# Trial by trial: a minibinder against an Arc family protein

The target is an Arc family DNA-binding protein from Rhizobiaceae.

Target sequence: MAESIQTGRGSDKFVIRLPDGLREEIKAAAKENGRSMNTEIVARLSGDPKTLRDQFAGQALSGMLAADEKRALSPEVAAVSAYRSADAMLAARKGGA

Starting binder sequence: MSEEERKRRLEEIKKELKIIEKKHGGDFSTMIEVLEDLKKYGASIKVFIANLKIFAKPIKEDHPKVFKDLEKLIEALKNQ

A model of the two together, with the target as the first chain:
């Protein structure tokens, strides 16, 4: 297994205790995502953009396609626009909107 | 709707968004770029409204005054 996905030189390690059931949840999620538990944990602690950005993009895509009765948006255009909307949502949430 | 009507509606949305920016601060430039792209591809006003609703959802708890003004804009657009 590669240990270097989020590491540069001098990677740190430490021991933590997890609530009951969380270890197994992380193990299952890591397996589903095709990555180690370490990488899964690091992704989640780093504010995994995939979970939030993908969620916002999915919401945006669903809403735009449902409203696009004349099918003006090709699937490719809709997907690109959905991720741009997700980026706008992330920015607005953080601060300046 | 016609391309000219779509352009007019987007300019109204942009004007209202800039008023909200001035009143509360913030930066809607990315959202405006998204709407400009959707206009370019022929999207209807319903798509613009859907996008504004989606944009407003994540700011409700952190920016309730901005959210309230965005909801007013959305309702005004639905009633045209």
């Amino acid at each position: 297994m590669a240990e270097s996905i989020q590491t540069g030189r001098g990677s740190d390690k430490f021991v933590i205790r997890l609530p009951d059931g969380l270890r197994e949840e992380i193990k299952a999620a890591a397996k589903e995502n095709g990555r180690s538990m370490n990488t899964e944990i690091v992704a989640r602690l780093s504010g995994d953009p995939k979970t939030l950005r993908d969620q916002f993009a999915g919401q945006a895509l669903s809403g735009m396609l449902a409203a696009d009765e004349k099918r003006a948006l090709s699937p490719e255009v809709a997907a690109v626009s959905a991720y741009r909307s997700a980026d706008a949502m992330l920015a607005a949430r953080k601060g300046g909107a | 709707m016609s391309e000219e009507e779509r352009k007019r509606r987007l300019e109204e949305i942009k004007k209202e968004l800039k008023i909200i920016e001035k009143k509360h601060g913030g930066d809607f430039s990315t959202m405006i770029e998204v709407l400009e792209d959707l206009k370019k591809y022929g999207a209807s006003i319903k798509v613009f409204i859907a996008n504004l609703k989606i944009f407003a959802k994540p700011i409700k708890e952190d920016h309730p005054k901005v959210f309230k003004d965005l909801e007013k804009l959305i309702e005004a657009l639905k009633n045209q």

All structures and binding outcomes here come from computational prediction, and none has been measured experimentally.

## Trial 1

The substitution D62->E in the binder's third helix leaves predicted affinity essentially unchanged. It keeps the negative charge and lengthens the side chain by one carbon. The model cannot place either version on the target with confidence, so there are no reliable contacts to compare. The starting design remains the reference, the best design so far.

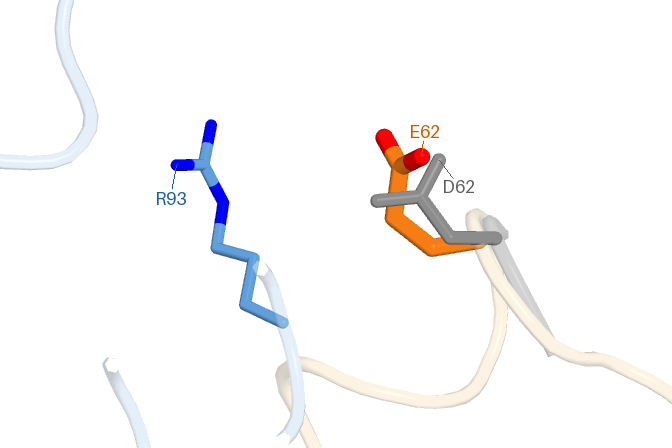
Binder substitution D62->E near target R93, with the old side chain in gray, the new one in orange and target residues in blue. Dashes in these pictures mark polar contacts in a single prediction; the discussion ignores those that don't recur across predictions.

## Trial 2

For D37->Y + V47->T + N51->Y, the predicted effect is negative. The binder's second helix trades a charge for an aromatic ring, while its third gains another ring and a small polar side chain. How it would dock is still uncertain, so contacts cannot explain the decline.

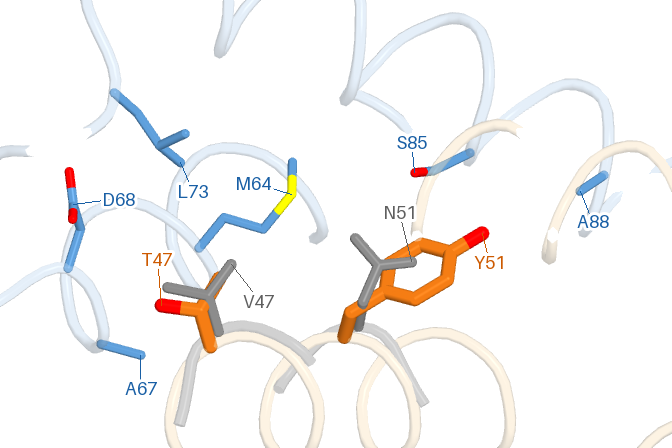
Binder V47->T and N51->Y with target M64, A67, D68, L73, S85 and A88.

## Trial 3

M1->L + F55->P + D62->T is expected to reduce affinity. Proline lacks the backbone NH that helical hydrogen bonding needs, so it may disturb the binder's third helix at position 55. That is only a guess, since the substitutions come together and no dependable complex emerges.

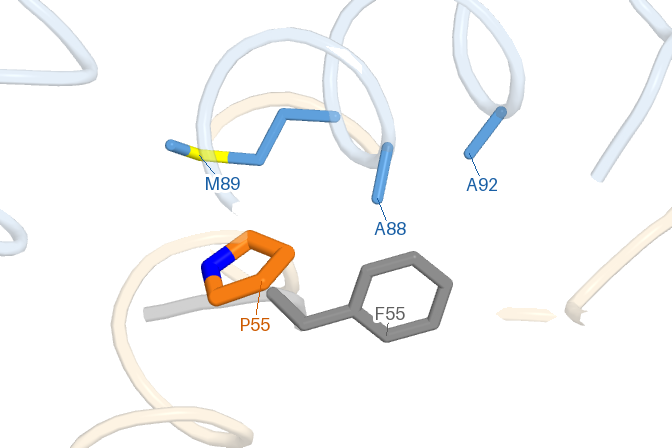
Binder F55->P with target A88, M89 and A92.

## Trial 4

The combination F28->L + Y41->W + H63->N has a negative predicted effect. It removes rings from the binder's loop positions 28 and 63 and enlarges one in the second helix. With the binder's placement still unresolved, the cause is unclear, and the starting design stays the reference.

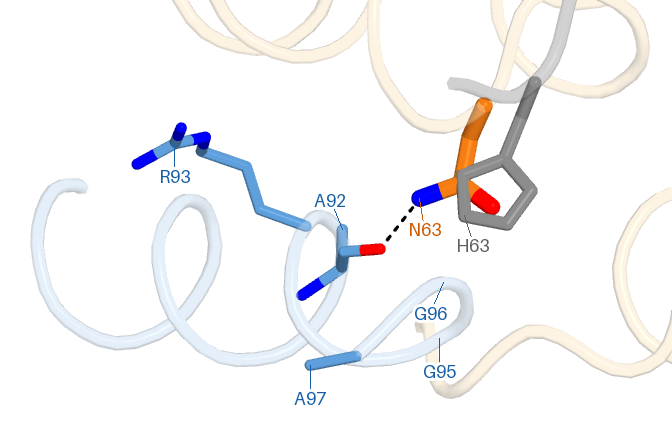
Binder H63->N with target A92, R93, G95, G96 and A97.

## Trial 5

S29->K + I54->T + H63->R is expected to enhance affinity. The binder now docks in a defined way. Its T54, in the third helix, rests against target Q59, A60 and M89, and its loop residue R63 lies against target G95. Binder K29 makes no lasting contact with the target.

Threonine is branched like isoleucine but smaller and partly polar, which may suit a patch mixing glutamine with nonpolar side chains. No substitution can be credited individually, and all three pass into the new reference.

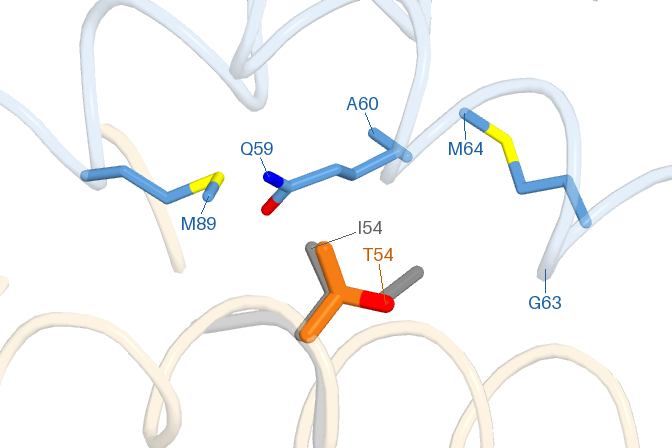
Binder I54->T with target Q59, A60, G63, M64 and M89.

## Trial 6

With F55->V, predicted affinity stays about level. The binder's phenylalanine covers target A88, M89 and A92. Valine keeps A88 and M89 but meets S85 in place of A92, and binder V47 gains contact with target M64. This largely nonpolar patch apparently accepts a smaller hydrophobic residue as well as a ring. The reference keeps F55.

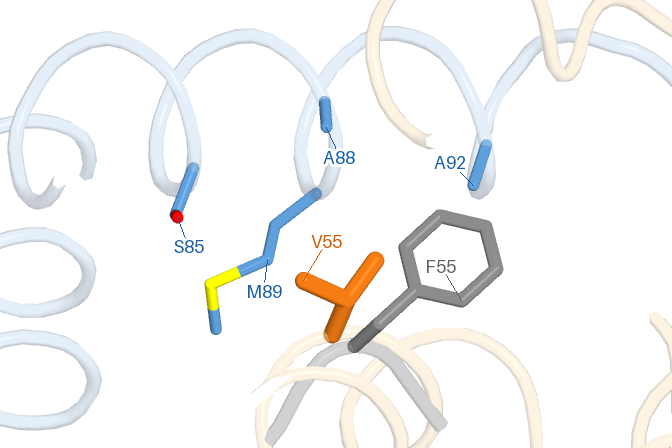
Binder F55->V with target S85, A88, M89 and A92.

## Trial 7

The predicted effect of A50->T + T54->F + F55->W is strongly negative. In the reference, binder A50 grazes target G63 and A67, while binder T54 and F55 flank target M89. After the substitutions, the model no longer settles on a binding arrangement. Each new side chain is larger, so crowding between the helices is a plausible cause, though it cannot be pinned on one position.

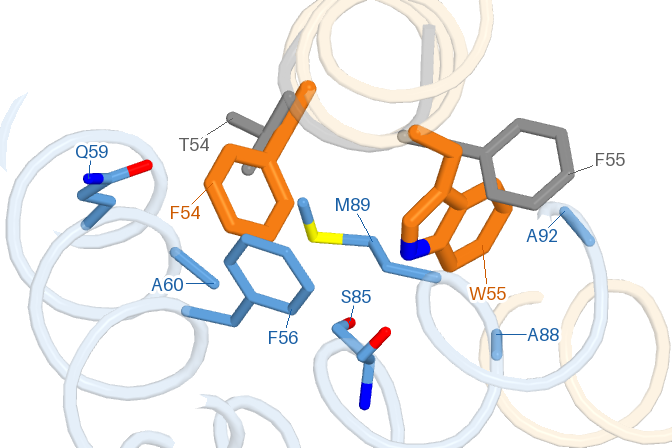
Binder T54->F and F55->W with target F56, Q59, A60, S85, A88, M89 and A92.

## Trial 8

M31->Y, in the binder's second helix, has a positive predicted effect. Methionine and tyrosine both lean on target A88, and binder V47 again picks up target M64. A rigid ring may cover the small alanine better than a flexible chain, or help seat the binder's helices. Since V47 made the same gain in trial 6 without a benefit, that contact alone is an unlikely explanation. Y31 joins the reference.

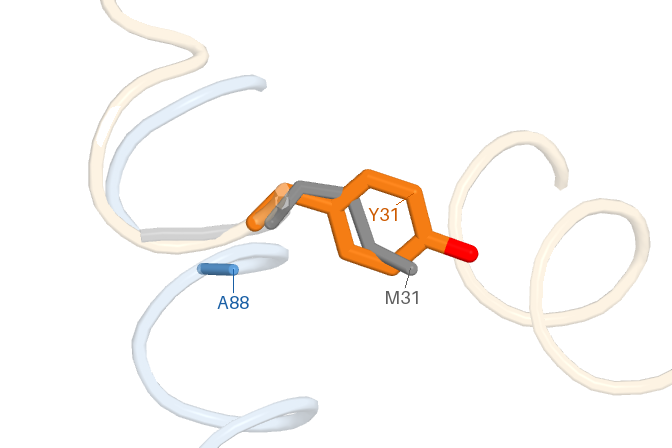
Binder M31->Y with target A88.

## Trial 9

I59->T is expected to reduce affinity sharply. Binder I59, in the third helix, sits against target A92, whereas the threonine variant cannot be docked reliably. Shortening the side chain and adding a hydroxyl probably weakens a hydrophobic contact, or the binder's own core. The same exchange at position 54 was part of a predicted gain, a reminder that a substitution's value depends on its surroundings.

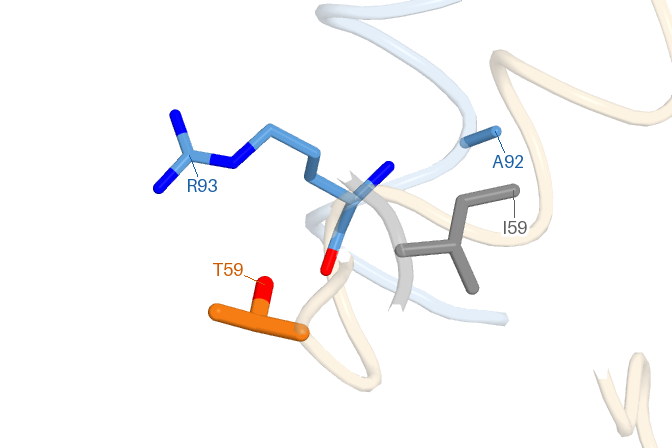
Binder I59->T, laid onto the earlier design's pose, with target A92 and R93.

## Trial 10

For R63->Y, the expected result is reduced affinity. The binder's arginine lies against target G95. Tyrosine instead contacts target R93 and G96 and hydrogen-bonds to their backbone. These interactions look favorable and do not explain the decline, so new hydrogen bonds are no guarantee of a better design. R63 stays.

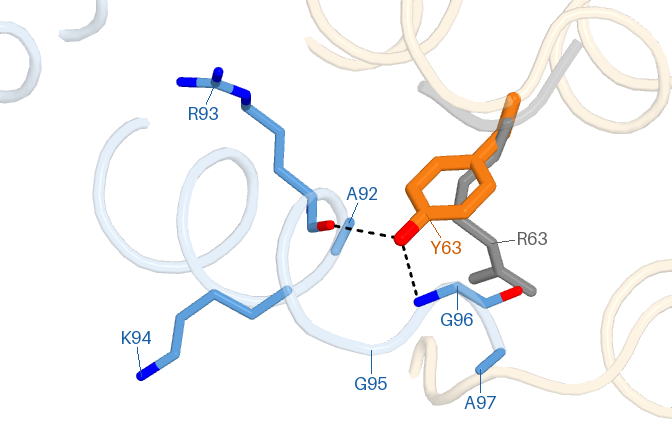
Binder R63->Y with target A92, R93, K94, G95, G96 and A97.

## Trial 11

E33->Y + N51->A + I59->V has a large negative predicted effect. In the reference, binder E33 forms a salt bridge with target R84, binder N51 touches target M64 and hydrogen-bonds to S85, and binder I59 meets target A92. The variant has no well-defined placement.

Tyrosine lacks the charge for that salt bridge, alanine has no side-chain hydrogen-bonding group, and valine has less reach than isoleucine. Any of these could contribute, although the last echoes the shortening in trial 9.

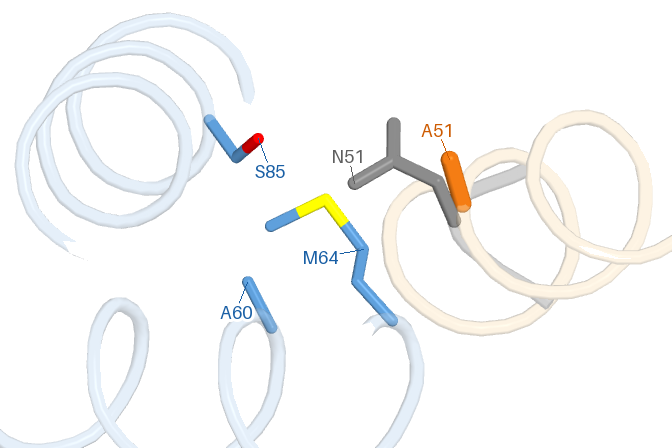
Binder N51->A with target A60, M64 and S85.

## Trial 12

The predicted effect of E33->D is roughly neutral. The shorter acid in the binder's second helix only brushes target R84, and the salt bridge disappears. This particular bridge therefore seems dispensable, at least while a negative charge remains nearby. The reference retains E33.

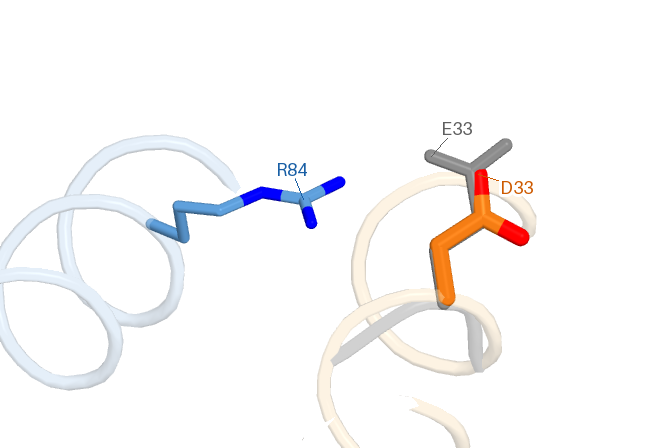
Binder E33->D with target R84.

## Trial 13

L38->M is expected to reduce affinity. From the binder's second helix, leucine nestles against target M64 and L73. Methionine loses L73 and only skims target M64 and S81. Both side chains are hydrophobic, which suggests that leucine's branched shape fits this site better.

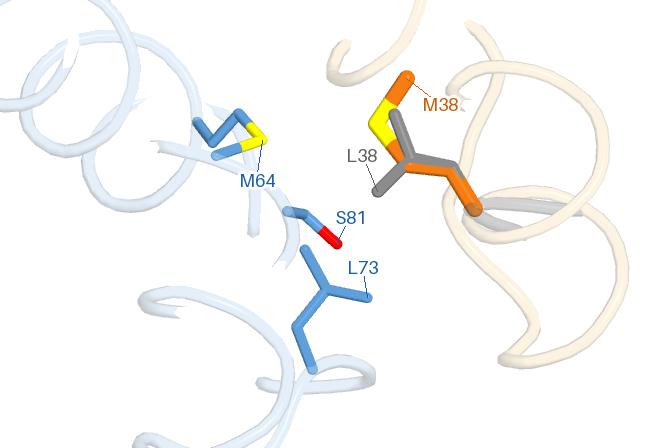
Binder L38->M with target M64, L73 and S81.

## Trial 14

G26->E gives a positive predicted effect. Glycine in this binder loop lightly touches target G95 and G96, and glutamate just reaches G95. The larger changes occur elsewhere: binder R63 gains hydrogen bonds to the backbone of target A92 and R93, while binder D62 loses its salt bridge with target R93.

The benefit may be indirect, with a less flexible loop helping R63 approach the carbonyls at the end of the target's helix. E26 is carried forward.

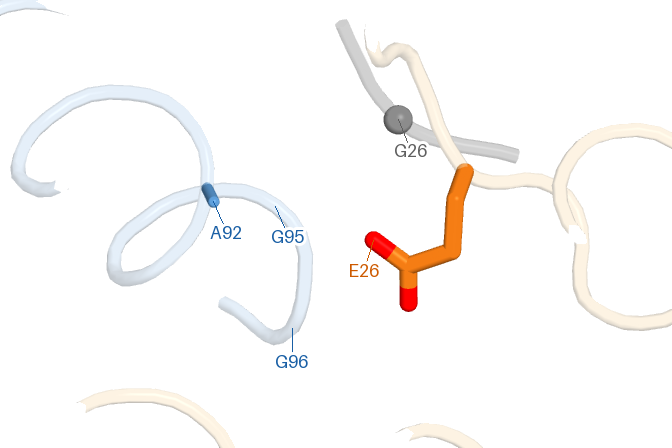
Binder G26->E with target A92, G95 and G96.

## Trial 15

E26->M + E33->D + S44->L is expected to reduce affinity substantially. Binder M26 gains packing against target A92 in place of glutamate's light touch on G95. However, binder D33 gives up the salt bridge with target R84, and binder L44 loses serine's faint contact with target A67. Elsewhere, binder L38 parts from target L73, and binder R63 loses its hydrogen bond to target A92.

E33->D was neutral in an earlier reference, so suspicion falls on the two loop substitutions or on the combination.

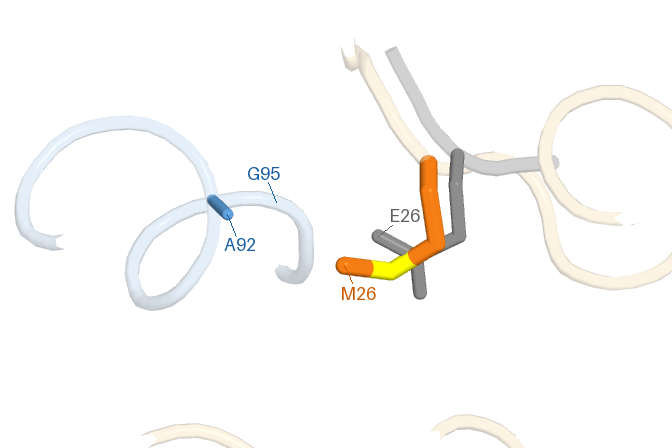
Binder E26->M with target A92 and G95.

## Trial 16

With L38->K + S44->N + V47->L, the predicted effect is severely negative. In the reference, binder L38 contacts target M64 and L73, binder V47 contacts target M64, A67 and D68, and binder S44 just meets target A67. No trustworthy docking survives the change. Lysine brings a charge to a hydrophobic site and the larger leucine may crowd position 47, but their contributions cannot be separated from that of N44.

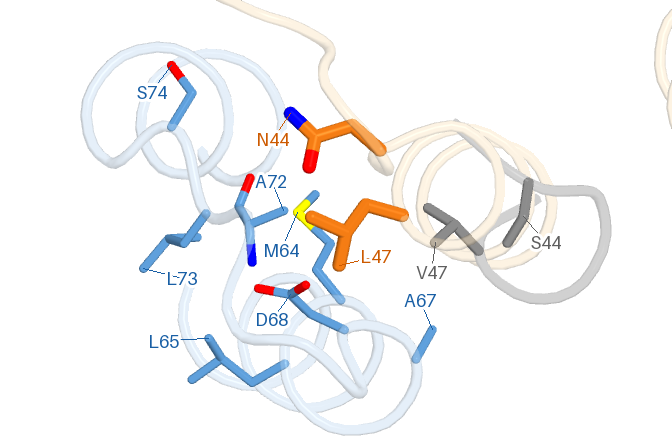
Binder V47->L and S44->N with target M64, L65, A67, D68, A72, L73 and S74.

## Trial 17

E26->V + P58->G + D62->E is expected to enhance affinity. Binder V26 grazes target A92 instead of G95. In the third helix, binder P58 had contacted target F56, M89 and R93, whereas G58 hydrogen-bonds to R93 through its backbone. Binder D62 had no persistent partner, but E62 lies along target R93 and forms a salt bridge with it.

Nearby, binder I59 moves from target A92 to M89 and R93, binder F28 gains target A92, and binder R63 leaves target G95. Removing proline may make room for the target's R93 to meet the longer acid. D62->E did little alone in trial 1, but that design had no defined docking, and none of the three is isolated here. All are kept.

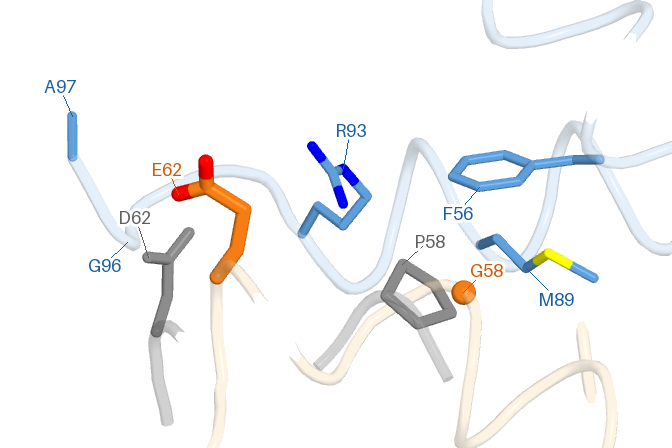
Binder P58->G and D62->E with target F56, M89, R93, G96 and A97.

## What this target wants from a binder

The design from trial 17 is the best overall, with a confidently modelled interface and far better predicted binding than the start. It carries G26->V + S29->K + M31->Y + I54->T + P58->G + D62->E + H63->R.

Final binder sequence: MSEEERKRRLEEIKKELKIIEKKHGVDFKTYIEVLEDLKKYGASIKVFIANLKTFAKGIKEERPKVFKDLEKLIEALKNQ

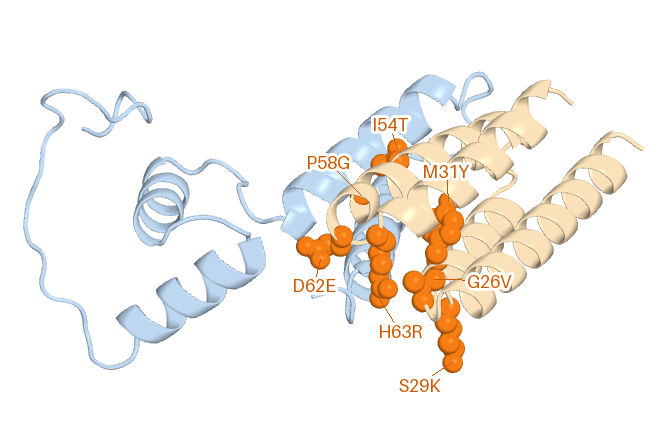
The final complex, with the target in pale blue, the binder in pale orange and side chains that differ from the start as orange spheres.

The predictions favor well-fitted hydrophobic side chains across the center of the interface. Binder L38 and V47 cover the region around target M64, with branched leucine preferred to methionine at 38. Along target A88, M89 and A92, the favored binder residues are tyrosine at 31, phenylalanine or valine at 55, and isoleucine at 59, joined by F28 and T30. Small, polar T54 and N51 accompany these, with N51 hydrogen-bonding to target S85, though neither was tested alone.

Around this center, the modelled charges are complementary. Binder E33 and D37 pair with target R84, although aspartate also serves at 33, and binder K46 pairs with target E69. Binder G58 and E62 engage target R93, while binder R63 hydrogen-bonds to the backbone of target A92 and K94.

The predictions disfavor threonine at binder position 59, methionine at 38 and tyrosine at 63. More tentatively, because the evidence comes from combined substitutions, they argue against enlarging 50, 54 and 55 together, placing a charge at 38, or stripping the polar group from 51.